User: What surface does this 86-residue minibinder cover on its target, an antibiotic biosynthesis monooxygenase from Pseudomonadaceae?

Target: MLTKLAFFTARPGQSGALGQRLLALVGPTRQEPGCVRYDIYQSGDSVEGWLVYEDWHSSEAFDGHLQTPYVQAFMTELDTFCSEVPEVHTFERRA

Starting binder: MTVRAALERLKRDYEEYRRAGANDANPVRRIARAAIRDLEEAGADPETISQVRRALLMWQFQPYPTFELSLRALEEMIEILERALR

The two are predicted to dock like this:
């Protein structure tokens, strides 16, 4: 089980657009056989903040996700929506 | 700030990390972000900045940020800046 949390900070005025692009990933991603969880959150503290909470059966499943056309397309657009590189962290579930 | 100065700082940070070895704090995110800000301040080619951002993102996609993978990510960023200066 691989857990990834990805934290995005939208450019001023871009939060709605970023959110739409993230939500567009949900359907295709959840249909991937290796996807255990793919949940999108918007920060309650700050409208520009977004979180993607992901669980994958394996690191190979996650690598396959990264290679899909829809993820590749999203990654080429990141600088449009975000002024900073998203923070992507690996977590290990403890409970 | 110049691209050459950004490269020299990145090399110093890389060497310091390489010599210190693995520890509790992995500095790749901090080092890469400093390099990106130096490049932005220098007015570097947007493609150069984008390549460094992509290198940081790809490092973050690793399952676990081992010491060796972390050094390799920083080496890639150094190579990107070296190419930009040719």

Model: It covers a loop and strand running from V85 to T90 of the target, along with K4 on another strand and a helical patch that includes F62, L66 and M75. The binder meets this surface with helix 2, helix 3 and the following loop. All structures and outcomes here are computed, with no measurement behind them.

User: Each round mutates the template, meaning the best design so far. Does R29D gain or lose affinity?

Model: It loses a great deal of predicted affinity. R29, on binder helix 2, lies against target E87 and hydrogen-bonds to the backbone of V88. With aspartate, no reliable binding arrangement emerges. A short acid probably cannot reach that backbone and may be repelled by E87.

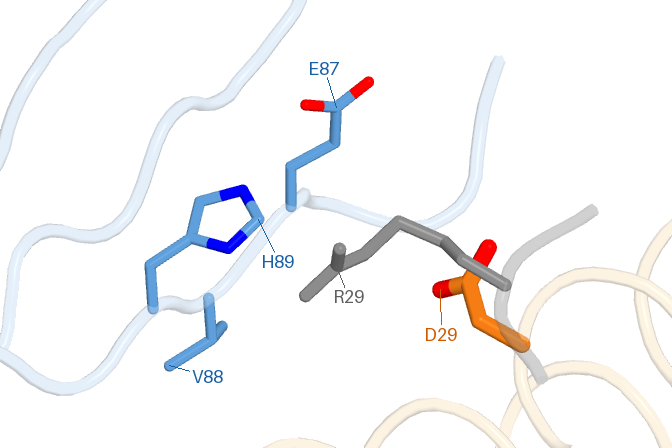
R29D beside target E87, V88 and H89, with the old side chain gray, the new one orange and target residues blue. The close-ups each come from a single predicted structure, whose polar contacts are dashed; the text follows the consensus of the predictions, so the two can differ.

User: Is binding preserved with L57K?

Model: No, predicted binding is sharply reduced. L57, on binder helix 3, rests on target V85, and the lysine variant cannot be placed with confidence. The likely cost is bringing a charge onto a nonpolar surface.

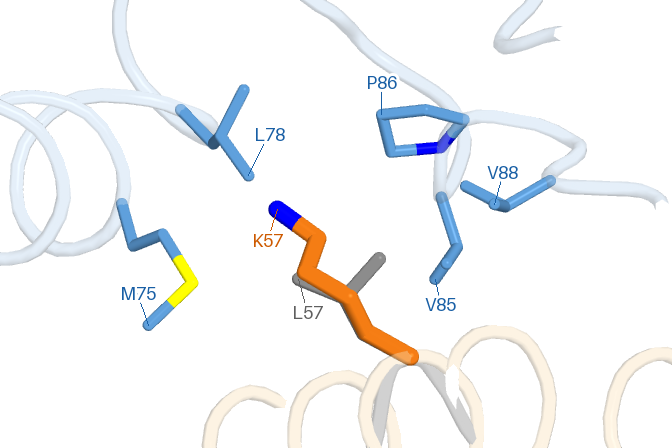
L57K, laid onto the earlier design's pose, with target M75, L78, V85, P86 and V88.

User: Say what Q60K does to the interaction.

Model: It greatly loosens the modelled interaction. Q60, on binder helix 3, hydrogen-bonds to the target backbone at P86 and V88 and lies against E87 and V88, while its own backbone bonds to K4. The variant's position is uncertain. Glutamine's amide both donates and accepts hydrogen bonds, which plausibly suits exposed backbone better than lysine, a donor only.

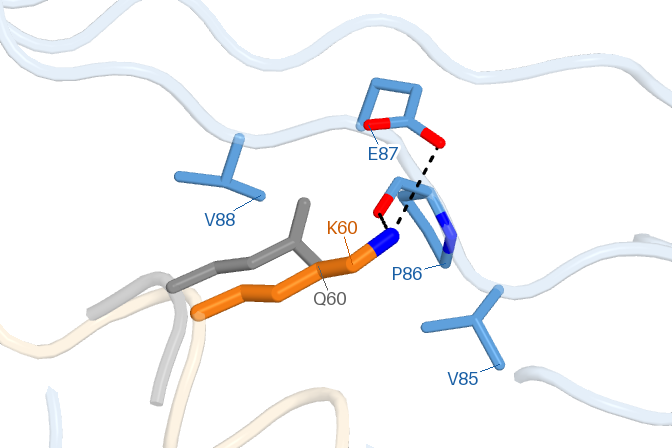
Q60K with target V85, P86, E87 and V88.

User: Describe the consequence of L57E.

Model: Decline, predicted to be steep. Replacing the leucine that touches target V85 again leaves no dependable complex. Since both charges fare badly, the position appears to need nonpolar character.

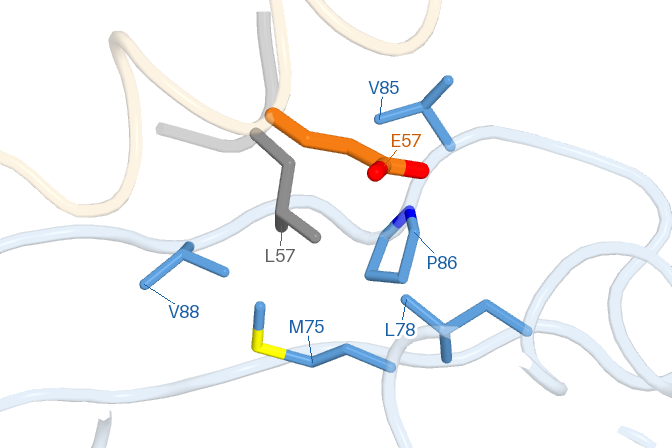
L57E with target M75, L78, V85, P86 and V88.

User: Does A22V bind more tightly than the template?

Model: Yes, it is predicted to, and it becomes the template. Neither alanine nor valine at this binder loop position keeps in contact with the target. Elsewhere, binder R29 trades packing on target E87 for packing and a hydrogen bond with H89, and binder Y64 gains contact with target L2. The effect may be indirect; the contacts do not show how it arises.

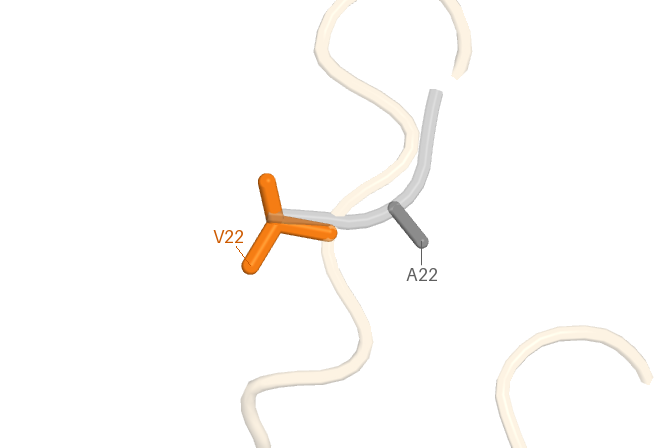
A22V, with no target residue close enough to be drawn.

User: Tell me whether R53H gains or loses affinity.

Model: It loses predicted affinity. R53, on binder helix 3, leans on target V85 and sits near the like charge of target R11. Histidine keeps V85 and hydrogen-bonds to D79. Binder R29 replaces R33 in packing on target E87, and binder P63 reaches target L2. These contacts do not clearly explain the loss, though arginine's length and flexibility may matter.

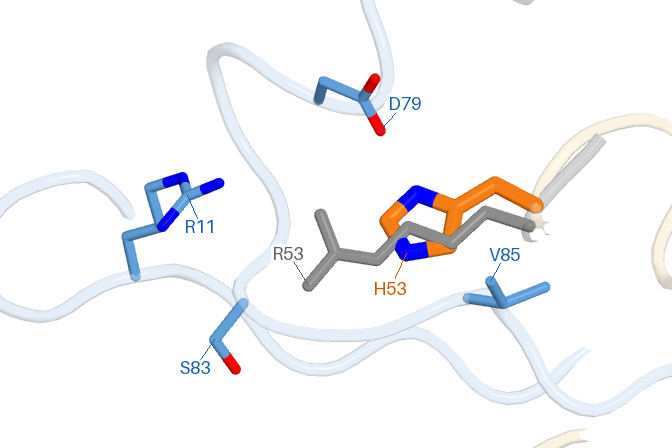
R53H with target R11, D79, S83 and V85.

User: Does L57F preserve binding?

Model: No, computed binding is reduced. In this template, binder L57 touches target L78, V85 and P86. Phenylalanine keeps these and adds M75 and V88, yet touching more does not help. The rigid ring perhaps fits the patch less comfortably than leucine.

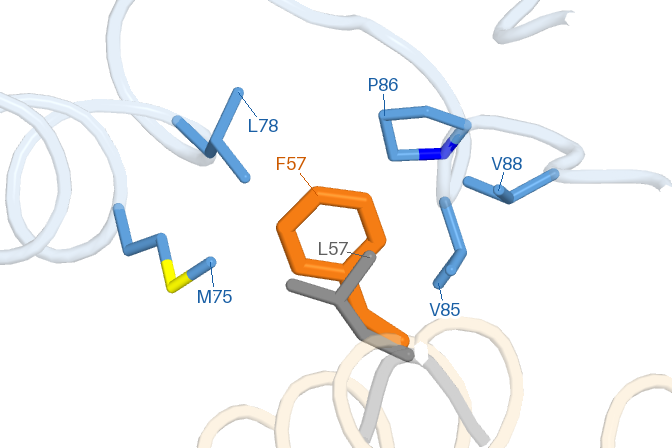
L57F with target M75, L78, V85, P86 and V88.

User: What does L57Y do to the interaction?

Model: It loosens the predicted interaction. Tyrosine retains leucine's partners and adds target M75. Both aromatics do less harm than the charged residues did on the starting design, suggesting that nonpolar contact is the first need here and shape refines it.

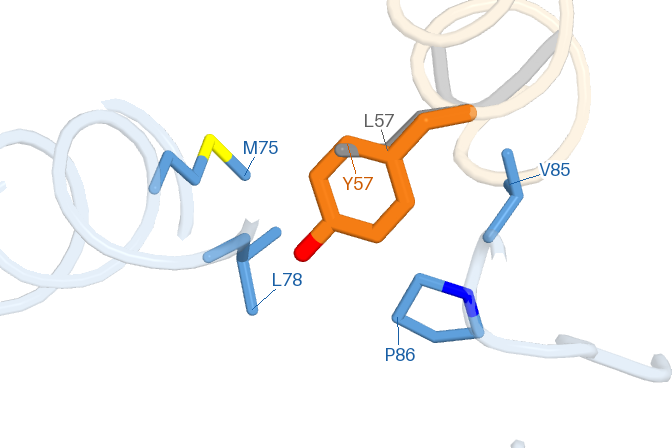
L57Y with target M75, L78, V85 and P86.

User: Sum up Q60Y briefly.

Model: A large predicted decline. Tyrosine lies along target V85 to V88 but loses glutamine's hydrogen bonds. Binder R29 and R33 also lose their bonds to the target backbone, and R33 stops packing on E87, although the backbone of binder P63 gains a bond to target K4. The bulky ring seems to disrupt the surrounding polar network.

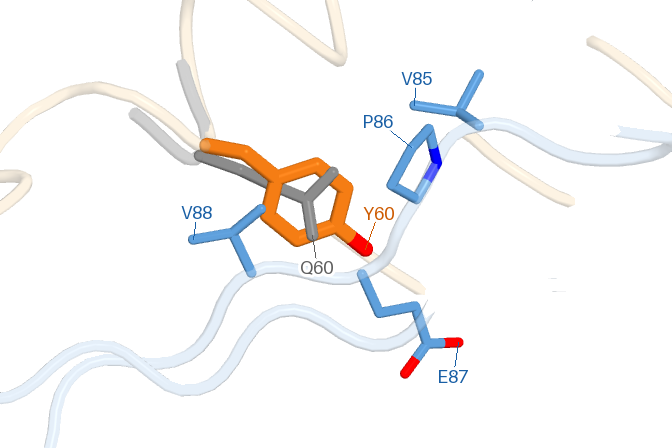
Q60Y with target V85, P86, E87 and V88.

User: Is R53Y a tighter binder than the template?

Model: No, it is expected to be much weaker. Tyrosine removes the charge near target R11, keeps V85 and adds packing on L78 and D79. That leaves the drop unexplained, though neither ring tried here substitutes for arginine.

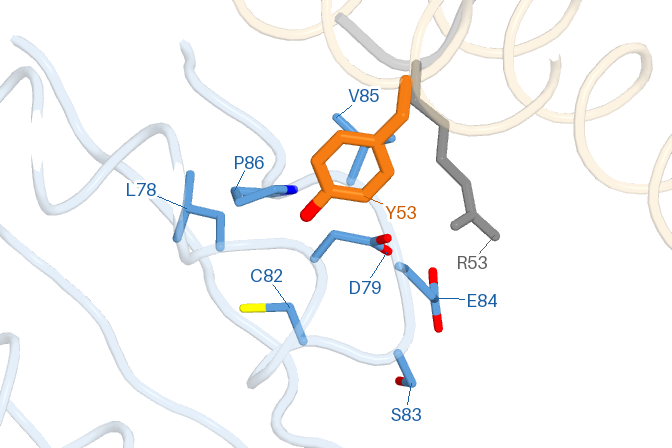
R53Y with target L78, D79 and C82 through P86.

User: Does N26F gain or lose affinity?

Model: It loses modelled affinity. N26, on binder helix 2, only grazes target H89. Phenylalanine finds no lasting partner, and binder R33 loses its packing on target E87. The mutation may simply leave a nonpolar ring exposed.

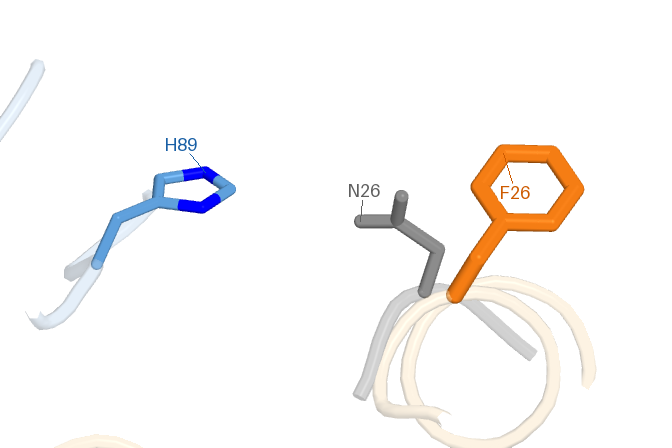
N26F with target H89.

User: Is binding preserved in the R33E variant?

Model: No, it is predicted to fall sharply. R33, on binder helix 2, forms salt bridges with target E84 and E87, rests against E87 and hydrogen-bonds to the backbone of V85. Glutamate holds none of these, probably because the acids repel it. Binder R29 also shifts from target V88 and H89 to V85 and E87.

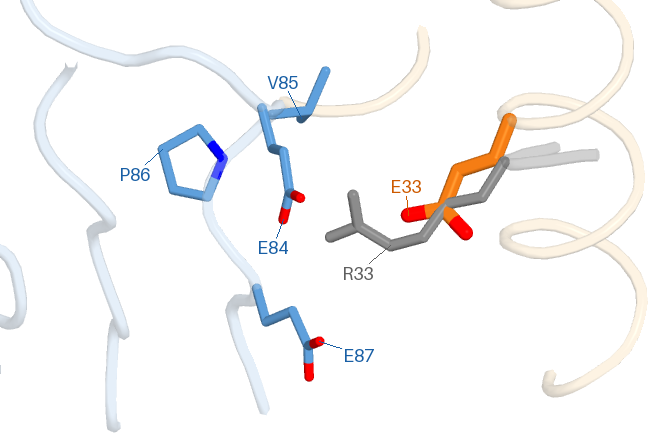
R33E with target E84, V85, P86 and E87.

User: Say how L57G affects the interaction.

Model: It loosens the computed interaction severely, leaving no trustworthy placement. Glycine has no side chain to cover target L78, V85 and P86, and it may also destabilize binder helix 3.

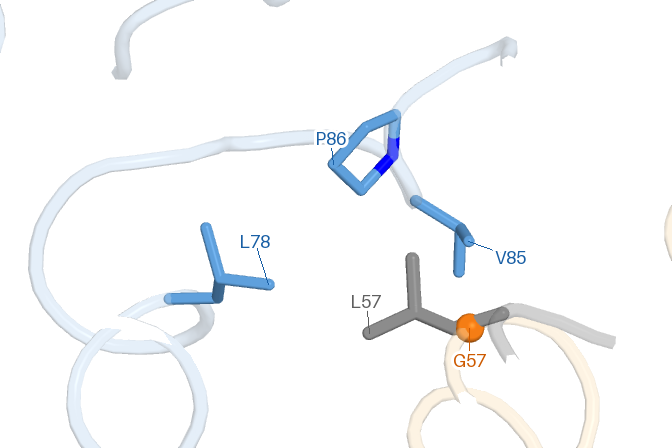
L57G with target L78, V85 and P86.

User: Give me a word for the effect of R29M.

Model: Decline, and a large one in the prediction. In this template, binder R29 hydrogen-bonds to the target's V88 backbone and to H89, against which it also lies. Methionine makes no persistent contact, and binder R33 loses its salt bridge to target E84. Length without a hydrogen-bond donor appears insufficient.

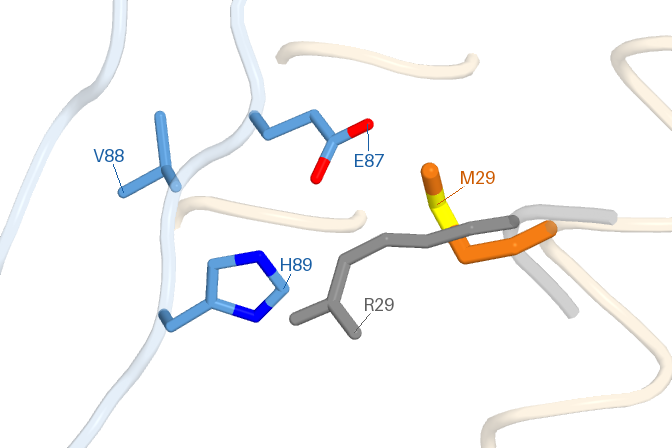
R29M with target E87, V88 and H89.

User: Does P65Q bind more tightly than the template?

Model: Yes, predicted binding is tighter, making A22V/P65Q the template. P65, in the binder loop after helix 3, just brushes target T90, whereas glutamine hydrogen-bonds to it. The backbone of binder P63 also gains a bond to target K4, while binder R29 loses its bond to H89. The new polar contact, a less constrained loop, or both could account for the gain.

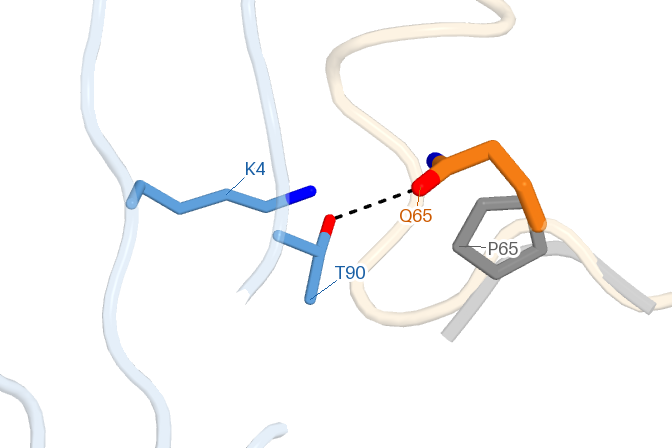
P65Q with target K4 and T90.

User: Tell me whether R29Y gains or loses affinity.

Model: It is predicted to lose affinity. Tyrosine keeps arginine's bond to the target's V88 backbone and its packing on H89, adding contact with E87 and a hydrogen bond to H89. Binder R33 gains a bond to the target's P86 backbone. Keeping a donor may be why tyrosine costs less than aspartate or methionine, while losing positive charge near E87 may be why it trails arginine.

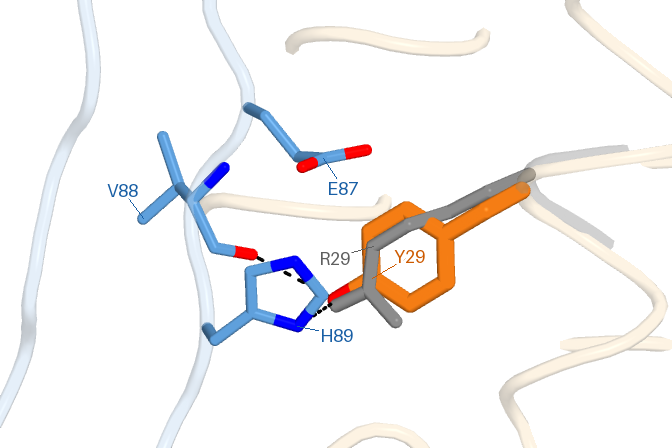
R29Y with target E87, V88 and H89.

User: Does binding hold up with L56E?

Model: No, modelled binding is reduced. Both leucine and glutamate touch target V85 from binder helix 3, but binder Q60 loses its backbone bond to target K4, and binder F61 loses contact with target F62. An acid is probably a poor neighbor for a valine in an already acidic stretch.

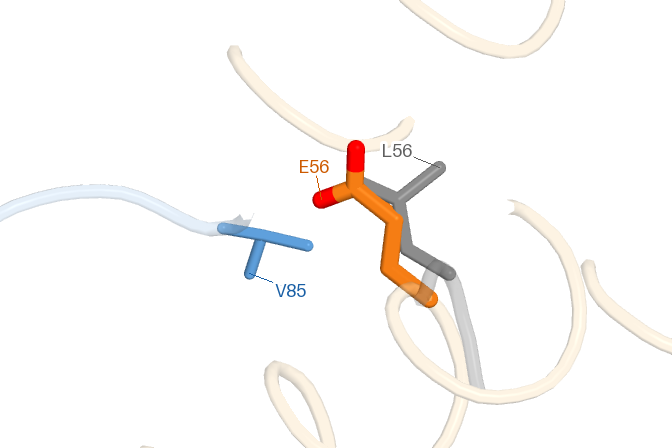
L56E with target V85.

User: What does F61L do to the interaction?

Model: It tightens the predicted interaction, and the template becomes A22V/P65Q/F61L. F61, on binder helix 3, sits against target F62, L66, M75 and V88. Leucine keeps all but F62, and binder L57 loses contact with target L78. Lost contacts do not explain a gain, but the smaller side chain may settle into this nonpolar patch more easily.

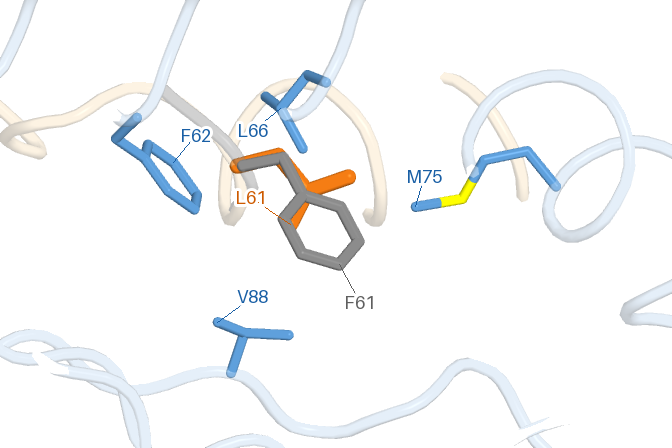
F61L with target F62, L66, M75 and V88.

User: Describe the consequence of Q60I briefly.

Model: A predicted decline, so the template stays. Isoleucine still rests on target E87 and V88 but loses glutamine's hydrogen bonds, and binder L61 comes away from target L66 and V88. Binder R29 gains a salt bridge to target E87, R33 a bond to the P86 backbone, and L57 contact with L78, without making up the difference. As with lysine and tyrosine, the missing amide is the likely cause.

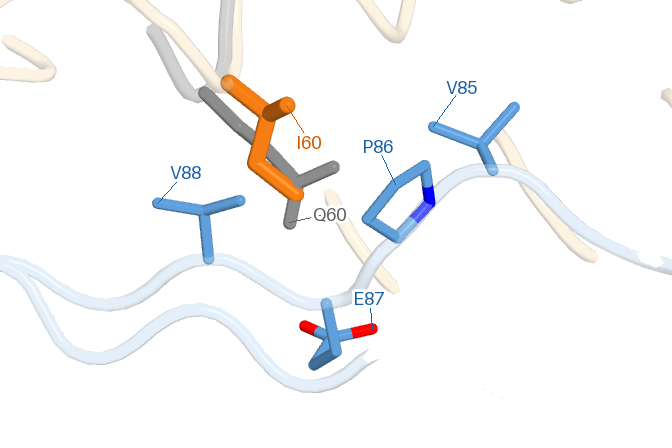
Q60I with target V85, P86, E87 and V88.

User: Which design is best overall?

Model: A22V/F61L/P65Q, which is predicted to bind far better than the start and has a confidently modelled interface.

Its sequence: MTVRAALERLKRDYEEYRRAGVNDANPVRRIARAAIRDLEEAGADPETISQVRRALLMWQLQPYQTFELSLRALEEMIEILERALR

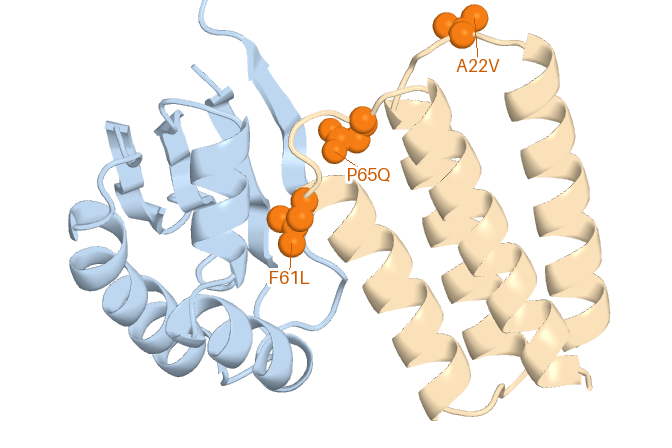
The whole final complex, with the target pale blue, the binder pale orange and the side chains of A22V/F61L/P65Q as orange spheres.

User: What does this target want from a binder?

Model: The predictions favor hydrogen bonds to the target backbone from V85 to V88, supplied by binder Q60, R29 and R33. Glutamine outperforms every replacement tried at 60, and the arginines also bring positive charge to the region around target E84 and E87. Arginine is preferred at binder position 53 too, where it bridges to target D79 in the best design despite nearby R11.

Beside this polar network, they favor leucines at binder positions 56, 57 and 61, covering target V85, P86, V88, L66 and M75. In the following binder loop, the backbones of Q62 and P63 bond to target K4, Y64 meets target L2, T90 and E92, and glutamine is preferred to proline at 65, where it bonds to T90. Valine is favored over alanine at binder position 22, for no evident contact reason.

On the binder, the predictions argue against acids at 29, 33 and 56, methionine or tyrosine at 29, charge or glycine at 57, and aromatic rings at 26, 53, 57 and 61. A side chain that touches more of this target is often predicted to bind less well, so matching charge, shape and hydrogen bonding appears to be the better guide.